A tryptophan reachable from outside, set on a helix between an arginine and a second tryptophan, marks the surface studied here. It belongs to the mini-circle protein from Aeromicrobium, and the binder is a nanobody, a single antibody domain that reaches its target mainly through three loops, CDR1 to CDR3. Every structure and outcome below is a prediction model's reading of the interface; none was measured in a laboratory.

Target, mini-circle protein: MSLPEPHDALTDPAARIVDYLDFFRAEVRRQTGDLPDGLLHQVVVPSGWTIPQLVEHLVHMERRWVVWGFLGEQVPLPDADRDADDRWVTDRPLDVLLDALDEGGRRTADVVDQHGPYERARTGGMFGENDELPTLLGILFHVMQEHARHAGHLDIVRELLDGTTGED

Starting nanobody: QVQLVESGGGLVQAGGSLRLSCAASGSISSSDTMGWYRQAPGKQRELVATIKWPGYKRYADSVKGRFTISRDNAKNTVYLQMNSLKPEDTAVYYCRHREDGFLLTTDYWGQGTQVTVSS

Predicted complex (target, then binder):
């Protein structure tokens, strides 16, 4: 069962984005968690990725932008979701990936609770001293559009695999 | 359509530096991935560096600490600063623009610029 779409009464844009991120993460878990391994690892799109590779990308993407990017903290293997040709890769099972996705989401919510939306990213991680530093809100918009786009991609891939539809 | 024009290649002694430029014409989004790839004779084309929104940078292990990618969005230009060059860096360097899409990933490639590093 998916979470309901976030309520319009929220006036804090960063908190509203966190609610949408939780909504999309729940959709990712719902659309992937019941697939048998034989379908889970099939490639059904010309771009050549599988469902676990998409989820691995979402895990690393959010961690790169929020922890390595906004907080400026060092993270191990920040590009481990990609190979030398910039294609998605994973060697982790889906249940581990889905738990990592939810853990990344809890970290993002904590960051939003502790920092203002217009606070600038810190150097020391993804950003160096000569980079333009985005705001937390700008990073959150990027993270949200990644989740939303890939949830839509996932809906299509799921329907191609076994006919299950994502919305309605 | 996007057209990419590389410049800045040439012959340089080991330990030297070069700066490559890639000017893009046409409409590009700041969220698209720009990058540099290289191909030595008889080898497959390999990633050197990429840059995405506006500071996510990725480097091949062989060039980390020596090469720096940067982007000037006002000029639609991506740069590769190559320092401490080695003979192993000799290759044709290609600029790549990738429009991210689920079904419509479109790659645009430049014509390449030769970099030759003499020992």
């Amino acid at each position: 069962m998916s979470l309901p779409e976030p309520h319009d009464a929220l006036t804090d844009p960063a908190a509203r984005i966190v609610d949408y991120l939780d909504f999309f993460r729940a959709e990712v878990r719902r659309q992937t968690g019941d697939l048998p391994d034989g379908l889970l690892h099939q490639v059904v799109v010309p771009s050549g990725w599988t469902i676990p590779q998409l989820v691995e990308h979402l895990v690393h993407m959010e961690r790169r932008w929020v922890v390595w990017g906004f907080l400026g903290e060092q993270v191990p293997l920040p590009d481990a979701d990609r190979d030398a040709d910039d294609r998605w890769v994973t060697d982790r099972p889906l249940d581990v990936l889905l738990d990592a996705l939810d853990e990344g989401g809890r970290r993002t919510a904590d960051v939003v609770d502790q920092h203002g939306p217009y606070e600038r990213a810190r150097t020391g991680g993804m950003f160096g001293e000569n980079d333009e530093l985005p705001t937390l809100l700008g990073i959150l918009f990027h993270v949200m559009q990644e989740h939303a786009r890939h949830a839509g991609h996932l809906d299509i891939v799921r329907e191609l695999l076994d006919g299950t539809t994502g919305e309605d | 359509q996007v057209q990419l024009v590389e410049s800045g290649g040439g012959l340089v002694q080991a330990g030297g530096s070069l700066r490559l430029s890639c000017a893009a014409s046409g409409s590009i989004s700041s969220s698209d991935t720009m990058g540099w790839y290289r191909q030595a004779p008889g080898k497959q084309r390999e990633l050197v560096a990429t840059i995405k929104w506006p500071g996510y940078k990725r480097y091949a292990d062989s060039v980390k600490g020596r090469f720096t990618i940067s982007r000037d969005n006002a000029k639609n230009t991506v740069y590769l600063q190559m320092n401490s060059l080695k003979p192993e860096d000799t290759a044709v360097y290609y600029c790549r623009h990738r429009e991210d899409g689920f079904l419509l990933t479109t790659d645009y490639w430049g014509q390449g610029t030769q970099v030759t590093v003499s020992s």

Numbering runs straight along each chain, not by an antibody scheme. The tryptophan is target W65, with R64 and W68 beside it. Around it lie an acidic loop (D79 and D83 to D86, with R82 among them), a mostly nonpolar loop (V45 to W49), and a helix carrying H142, R149 and H153. In the starting pose, binder CDR2 covered W65 and the acidic loop, with Y56 and R58 prominent, while CDR3 reached V45, S47 and R149.

### Design 1: P54L, F102G and L103I

These three substitutions, one in CDR2 and two in CDR3, together gave a predicted gain over the starting nanobody. P54 had made no steady contact; L54 lay against target W65 and H142. F102 had packed on V45, W49, H153, I156 and V157, contacts that G102 gave up, although its backbone still hydrogen-bonded to S47 and now also to W49. I103 kept V45 and added H153 and hydrogen bonds to S47. W53 lost its packing on W65. Leucine probably suits the nonpolar face of W65, but the three effects cannot be separated. All three substitutions were carried forward as the new reference.

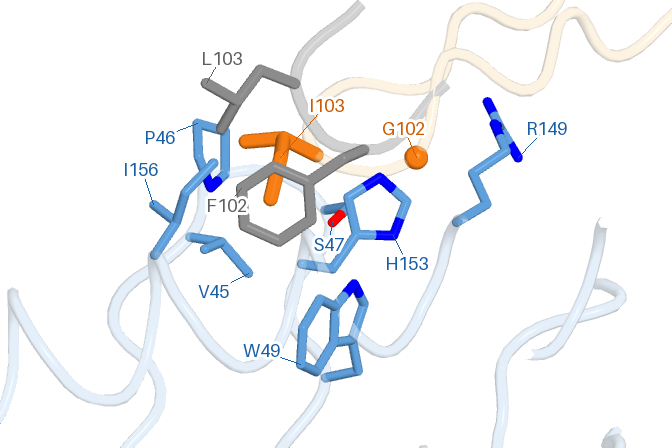
Close-up of F102G and L103I near target V45, S47, W49 and H153, with the old side chains gray, the new ones orange and the target's residues blue. Throughout, dashed lines are the polar contacts of just the one model drawn; the description keeps to bonds found in a majority of the models.

### Design 2: Y56F

Removing only the hydroxyl group of Y56 in CDR2 reduced predicted binding relative to the reference. Y56 had hydrogen-bonded to target R64 and D79 while packing on R64, W65, W68, D79 and M126. F56 still packed on R64, W68 and M126, but lost both hydrogen bonds and its contacts with W65 and D79. The likely reason is that phenylalanine keeps the ring yet has no polar group to offer two charged neighbors. Y56 stayed.

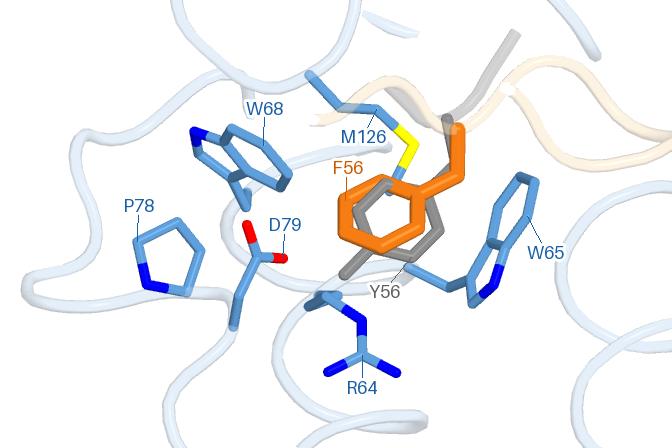
Close-up of Y56F among target R64, W65, W68, D79 and M126.

### Design 3: D100N, G101A and G102D

Changing three adjacent CDR3 residues at once brought a large predicted loss. In the reference, the backbone of D100 hydrogen-bonded to target R149, G101 sat lightly near R149 and H153, and the backbone of G102 bonded to S47 and W49. For the new residues the model found no reliable placement, so their contacts are unknown. Added bulk at the two glycines may have disturbed this close-fitting stretch, but the design cannot say which substitution mattered most. The reference was unchanged.

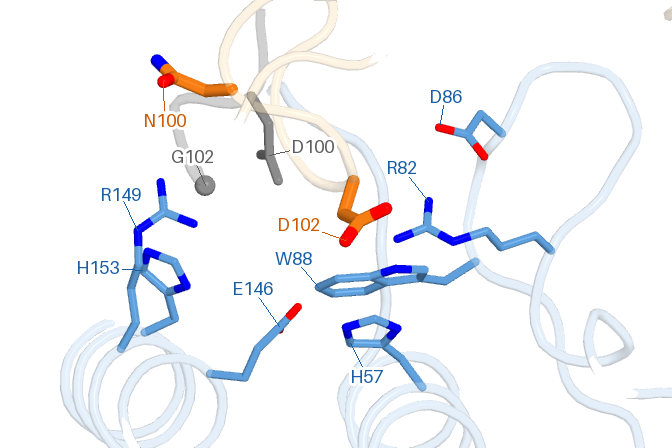
Close-up of D100N and G102D, with the variant laid onto the earlier design's pose, near target R82, D86, R149 and H153.

### Design 4: R58K

Exchanging one positive CDR2 side chain for another lowered predicted affinity. R58 had formed salt bridges with target D79 and D86, packed on D79 and hydrogen-bonded to the backbone of D83. K58 made only slight contact with D79. Elsewhere, binder E99 gained a salt bridge with R149 and D100 gained one with R82, though D100 also came near the like-charged E146; Y56 lost its hydrogen bond to R64 and its packing on D79. Arginine's larger, multiply bonding head group probably serves this acidic loop better than lysine's single amine. R58 was retained.

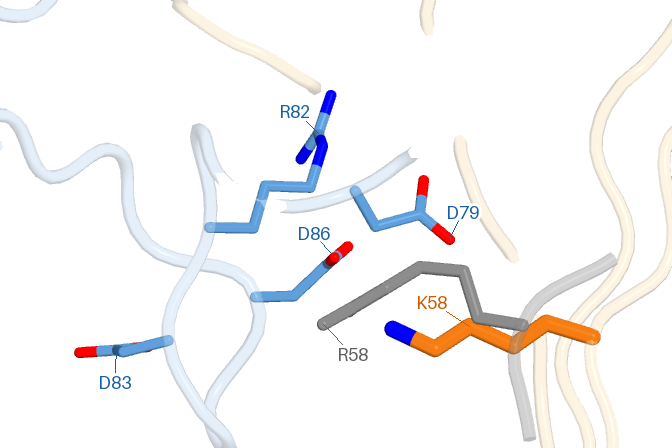
Close-up of R58K beside target D79, R82, D83 and D86.

### Design 5: Y56Q

With glutamine in place of Y56, there was a predicted loss against the reference. Q56 kept some packing on target W65 and M126, but the hydrogen bonds to R64 and D79 disappeared, as did packing on R64, W68 and D79. Glutamine is polar but has no aromatic ring, which probably leaves it poorly matched to a site lined by two tryptophans. The tyrosine remained in the reference.

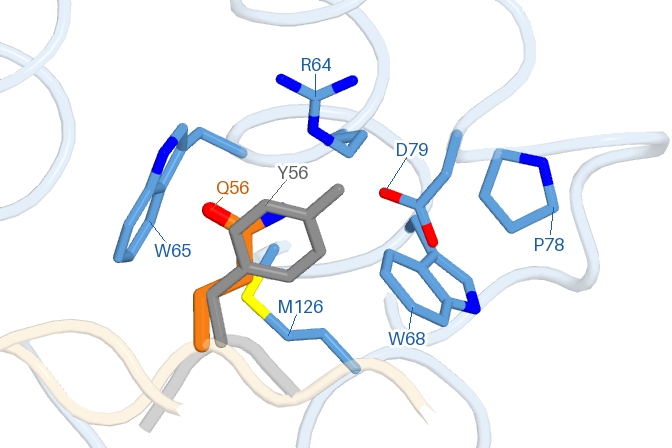
Close-up of Y56Q near target R64, W65, W68, D79 and M126.

### Design 6: I103Y

A tyrosine at CDR3 position 103 produced a large drop in predicted affinity. I103 had packed on target V45 and H153 and joined S47 through hydrogen bonds, including one between the two backbones. The model could not place Y103 dependably, so no replacement contacts can be described. Tyrosine's greater size may be too much for the space isoleucine occupied. I103 was kept.

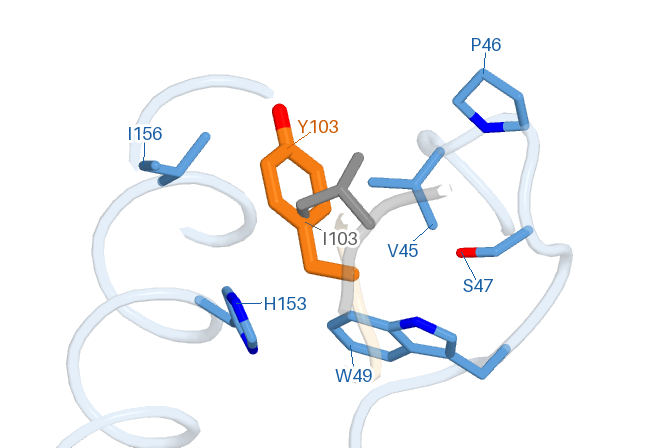
Close-up of I103Y near target V45, S47, W49 and H153.

### Design 7: Y56R

Arginine at position 56 reduced predicted binding by a wide margin. The reference tyrosine combined ring packing on target R64, W65, W68, D79 and M126 with hydrogen bonds to R64 and D79. No trustworthy pose emerged for R56. A positive charge so near R64 is a plausible problem, even with acidic D79 close by. The reference kept Y56.

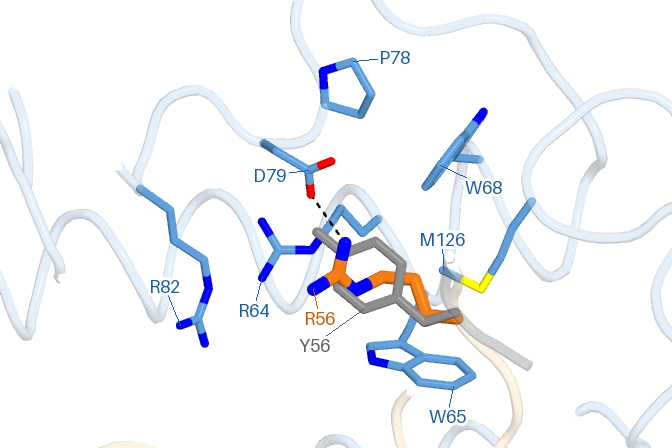
Close-up of Y56R near target R64, W65, W68, D79 and R82.

### Design 8: G102R

Placing arginine at G102 in CDR3 caused a large predicted loss. G102 has no side chain and met the target through its backbone, with hydrogen bonds to S47 and W49. The model gave no dependable position for R102. A long, charged side chain probably fits badly where the backbone itself lies so close to the target. Glycine stayed in place.

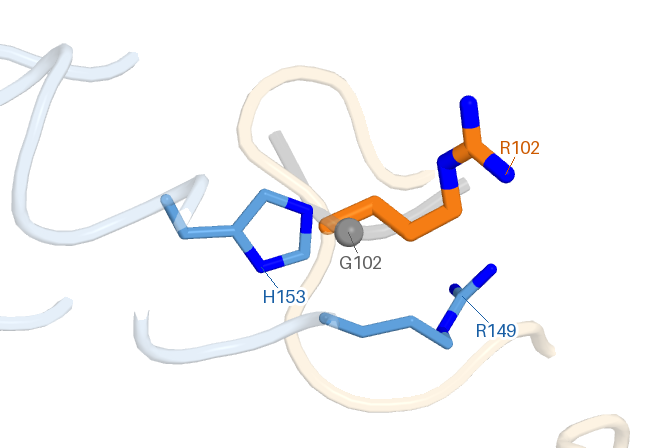
Close-up of G102R near target R149 and H153.

### Design 9: T106Y

For this single CDR3 substitution, predicted affinity increased over the reference. Neither T106 nor Y106 touched the target steadily. The differences appeared nearby: binder E99 formed a salt bridge with target R149, and D100 formed one with R82 while also coming near the like-charged D86. The first two contacts had also appeared in the weaker R58K design, so they do not guarantee a gain. An indirect effect on CDR3 is possible, but the contacts do not establish it. T106Y was carried forward into a new reference.

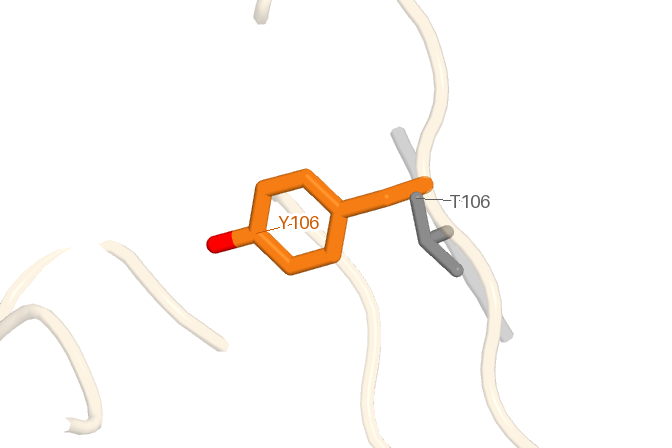
Close-up of T106Y, with no target residue close enough to be drawn.

### Design 10: E99R, G102L and I103L

This CDR3 trio led to a large predicted loss. In the reference, E99 paired with target R149, the backbone of G102 bonded to S47 and W49, and I103 packed on V45, W49 and H153 while hydrogen-bonding to S47. None of the three new residues received a credible placement. E99R would set a positive charge near R149, a likely handicap, but its share of the loss cannot be separated from that of the two leucines. All three reference residues remained.

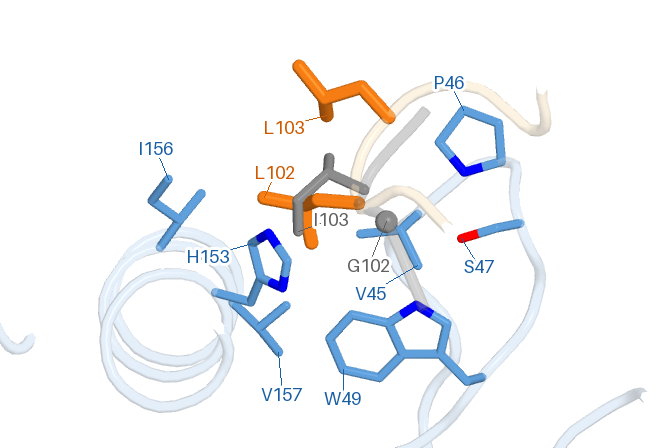
Close-up of G102L and I103L near target V45, S47, W49 and H153.

### Design 11: Y56I, R98N and L104Y

One CDR2 and two CDR3 substitutions combined to give a predicted loss. I56 retained packing on target W65 and M126 but lost the tyrosine's hydrogen bonds to R64 and D79 and its other packing. R98 had formed a salt bridge with D86 and bonded to that residue's backbone, despite lying near the like-charged R82 and R87; N98 made no steady contact. Y104 still packed on P46, as L104 had. I103 lost W49, and D100 came near E146. The absence of tyrosine's ring and hydroxyl probably contributed, though the combination leaves its share uncertain. The reference stood.

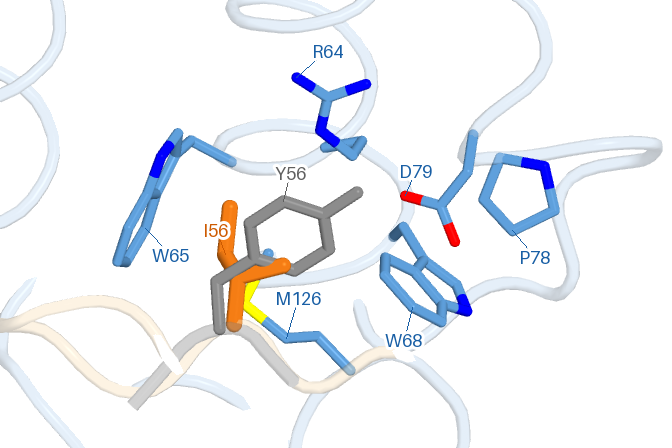
Close-up of Y56I near target R64, W65, W68, D79 and M126.

### Design 12: S31K, T33F and T50V

Two CDR1 substitutions and one in CDR2 together cut predicted binding heavily. Individually, the new contacts look favorable: K31 packed on target H142 and F33 on D86, where S31 and T33 had made only slight contacts. V50 lost a slight contact with D86. But the whole pose shifted. L54 left H142, and Y56 no longer packed on R64 or W65, while W53 gained R64, Y37 bonded to the backbone of A84, and R96 reached D85. The larger CDR1 side chains may have pushed the binder out of its earlier position. None was adopted.

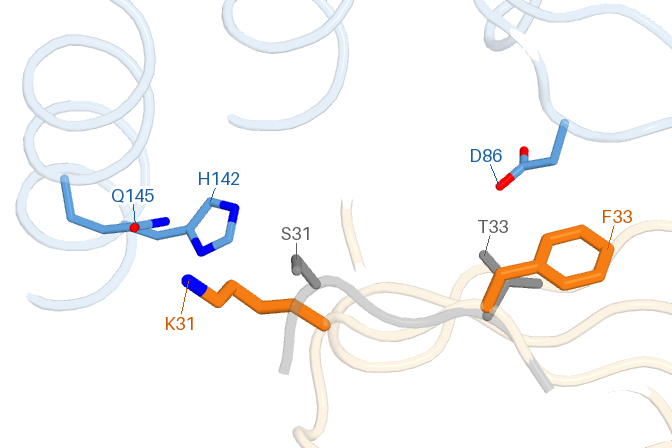
Close-up of S31K and T33F, with the old binder laid onto the new pose, near target D86, H142 and Q145.

### Design 13: L54W

Tryptophan at CDR2 position 54 resulted in a predicted loss. W54 packed on target R64, W65, W68 and M126, a broader set than the W65 and H142 touched by L54. At the same time, Y56 lost its packing on R64, W65 and M126. T33 gained a hydrogen bond and packing with D86, and Y37 bonded to the backbone of A84, without offsetting the loss. The bulky newcomer probably displaced Y56 from shared ground. L54 remained.

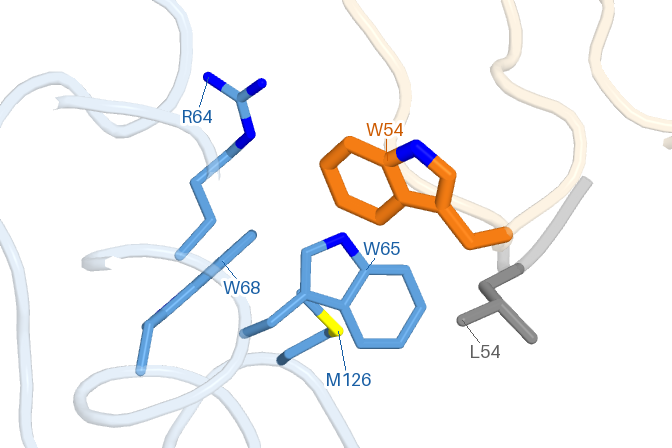
Close-up of L54W, with the old binder laid onto the new pose, near target R64, W65, W68 and M126.

### Design 14: R58K

Tested now alongside Y106, this same substitution again reduced predicted binding. R58 had packed on target D79, formed a salt bridge with D86 and hydrogen-bonded to the backbone of D83. K58 touched D79 and D86 only lightly, and Y56 lost its packing on D79. As before, the likely explanation is that lysine offers fewer ways to bond than arginine, despite carrying the same charge. The reference kept R58.

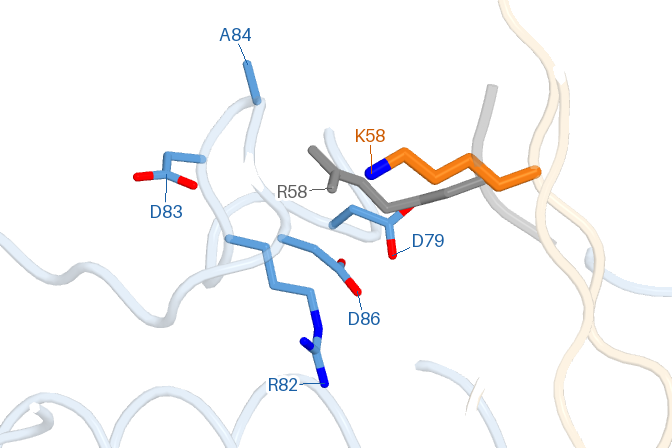
Close-up of R58K near target D79, R82, D83 and D86.

### Design 15: D100L

Replacing the acidic D100 with leucine brought a large predicted loss. D100 had formed a salt bridge with target R82 and a backbone hydrogen bond to R149, even though it sat near the like-charged D86. L100 packed on R87 instead. Binder R98 lost its salt bridge with D86 but bonded to the backbone of D85, and Y56 lost its packing on D79. An uncharged side chain cannot replace the charge pairing with R82, which probably matters here. D100 was kept.

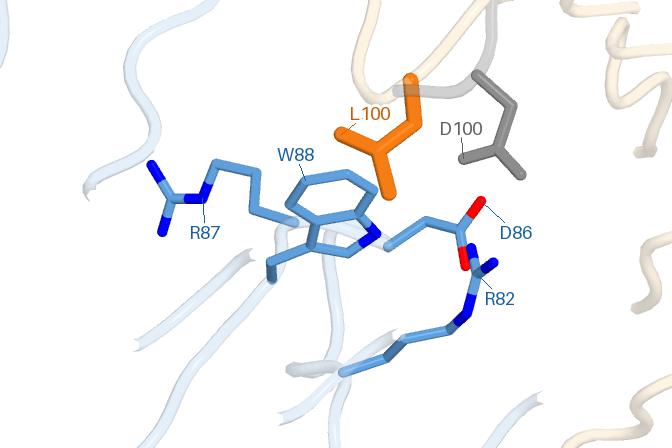
Close-up of D100L near target R82, D86, R87 and W88.

### Design 16: L54W, G102I and L104I

For this combination of one CDR2 and two CDR3 substitutions, the predicted loss was large. L54 had packed on target W65 and H142, the backbone of G102 had bonded to S47 and W49, and L104 had packed on P46. The model proposed no reliable location for any of the replacements. L54W alone had given a smaller loss, so crowding at G102 may have added to the damage, but L104I was never tested separately. The reference was unchanged.

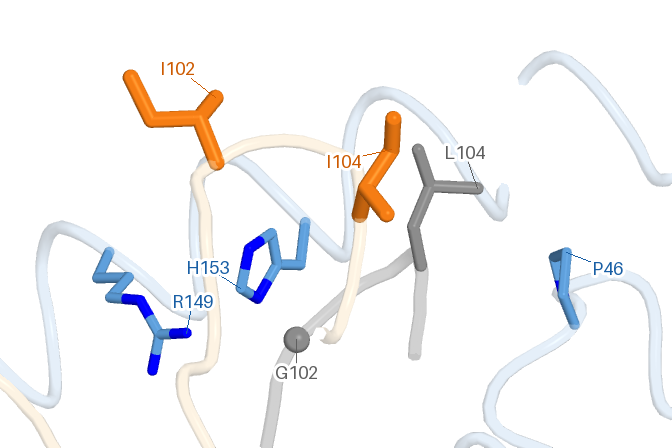
Close-up of G102I and L104I, with the variant laid onto the earlier design's pose, near target P46, R149 and H153.

### Design 17: Y56M, I103D and L104W

With these three substitutions, predicted affinity decreased sharply. The reference had Y56 packed among target R64, W65, W68, D79 and M126 with two hydrogen bonds, I103 against V45, W49 and H153, and L104 on P46. None of the new side chains could be positioned with confidence. A charged aspartate is probably ill suited to the nonpolar surroundings of I103, though the design does not isolate its effect. All three reference residues were retained.

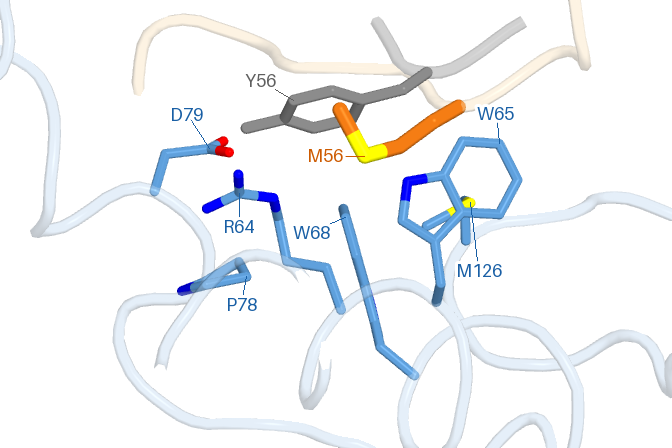
Close-up of Y56M near target R64, W65, W68, D79 and M126.

### Design 18: R98W

Tryptophan in place of R98 in CDR3 gave a predicted gain. R98 had paired with target D86 and bonded to its backbone, but it also lay near the like-charged R82 and R87. W98 gave up the salt bridge and packed on D86. Elsewhere, binder L47 gained packing on D85, and T105 gained packing on S47. Removing a positive charge from beside two arginines is a likely benefit, with the ring still able to cover the loop. R98W joined the reference.

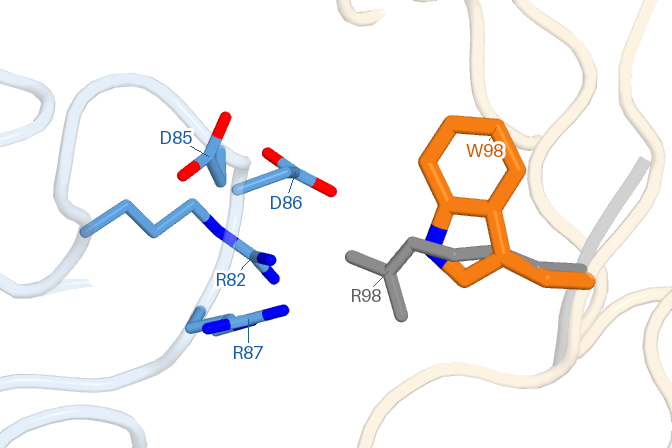
Close-up of R98W near target R82, D85, D86 and R87.

### The best design

The overall best was this last reference, carrying P54L, F102G, L103I, T106Y and R98W. Its predicted gain over the starting nanobody was large, while confidence in its modelled interface was only moderate.

Final nanobody: QVQLVESGGGLVQAGGSLRLSCAASGSISSSDTMGWYRQAPGKQRELVATIKWLGYKRYADSVKGRFTISRDNAKNTVYLQMNSLKPEDTAVYYCRHWEDGGILTYDYWGQGTQVTVSS

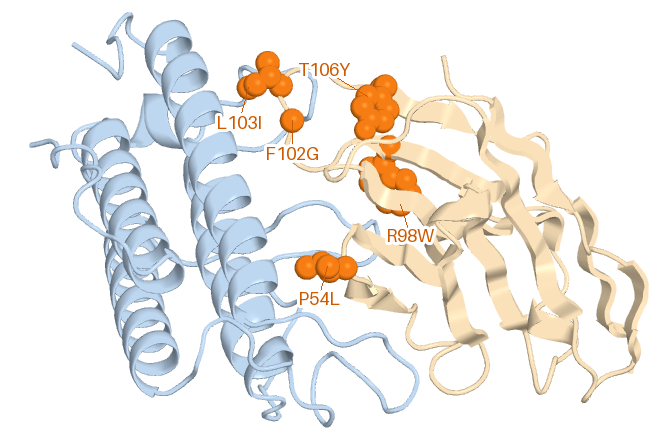
The whole final complex, with the target pale blue, the binder pale orange and the side chains that differ from the start shown as orange spheres.

### What this target wants from a binder

The predictions favor a tyrosine at binder position 56, where an aromatic ring meets target W65 and W68 and a hydroxyl group accompanies hydrogen bonds to R64 and D79. Phenylalanine, glutamine and arginine each fell short alone; isoleucine and methionine did so only in combinations. Position 58 favors arginine over lysine against the acidic loop, a result seen in two backgrounds. At position 54, leucine is favored over the larger tryptophan, which gained contacts of its own while Y56 lost some.

In CDR3, an acidic residue at position 100 suits R82, and E99 can pair with R149, although E99 was changed only alongside other residues. Position 102 favors glycine: arginine failed alone, and aspartate, leucine and isoleucine failed in combinations. Phenylalanine did pack there in the starting pose, so the preference may depend on the present arrangement. Position 103 favors isoleucine over tyrosine; the evidence against leucine and aspartate is mixed with other changes. Position 98 favors tryptophan over arginine near R82 and R87. Y106 helps in the predictions without touching the target, for reasons the contacts leave open.

What to avoid, then, is bulk where the CDR3 backbone runs close to the target, positive charge near its arginines without sufficient compensation, and new contacts that cost Y56 its place. More contacts did not always mean stronger predicted binding; keeping the central ones mattered more.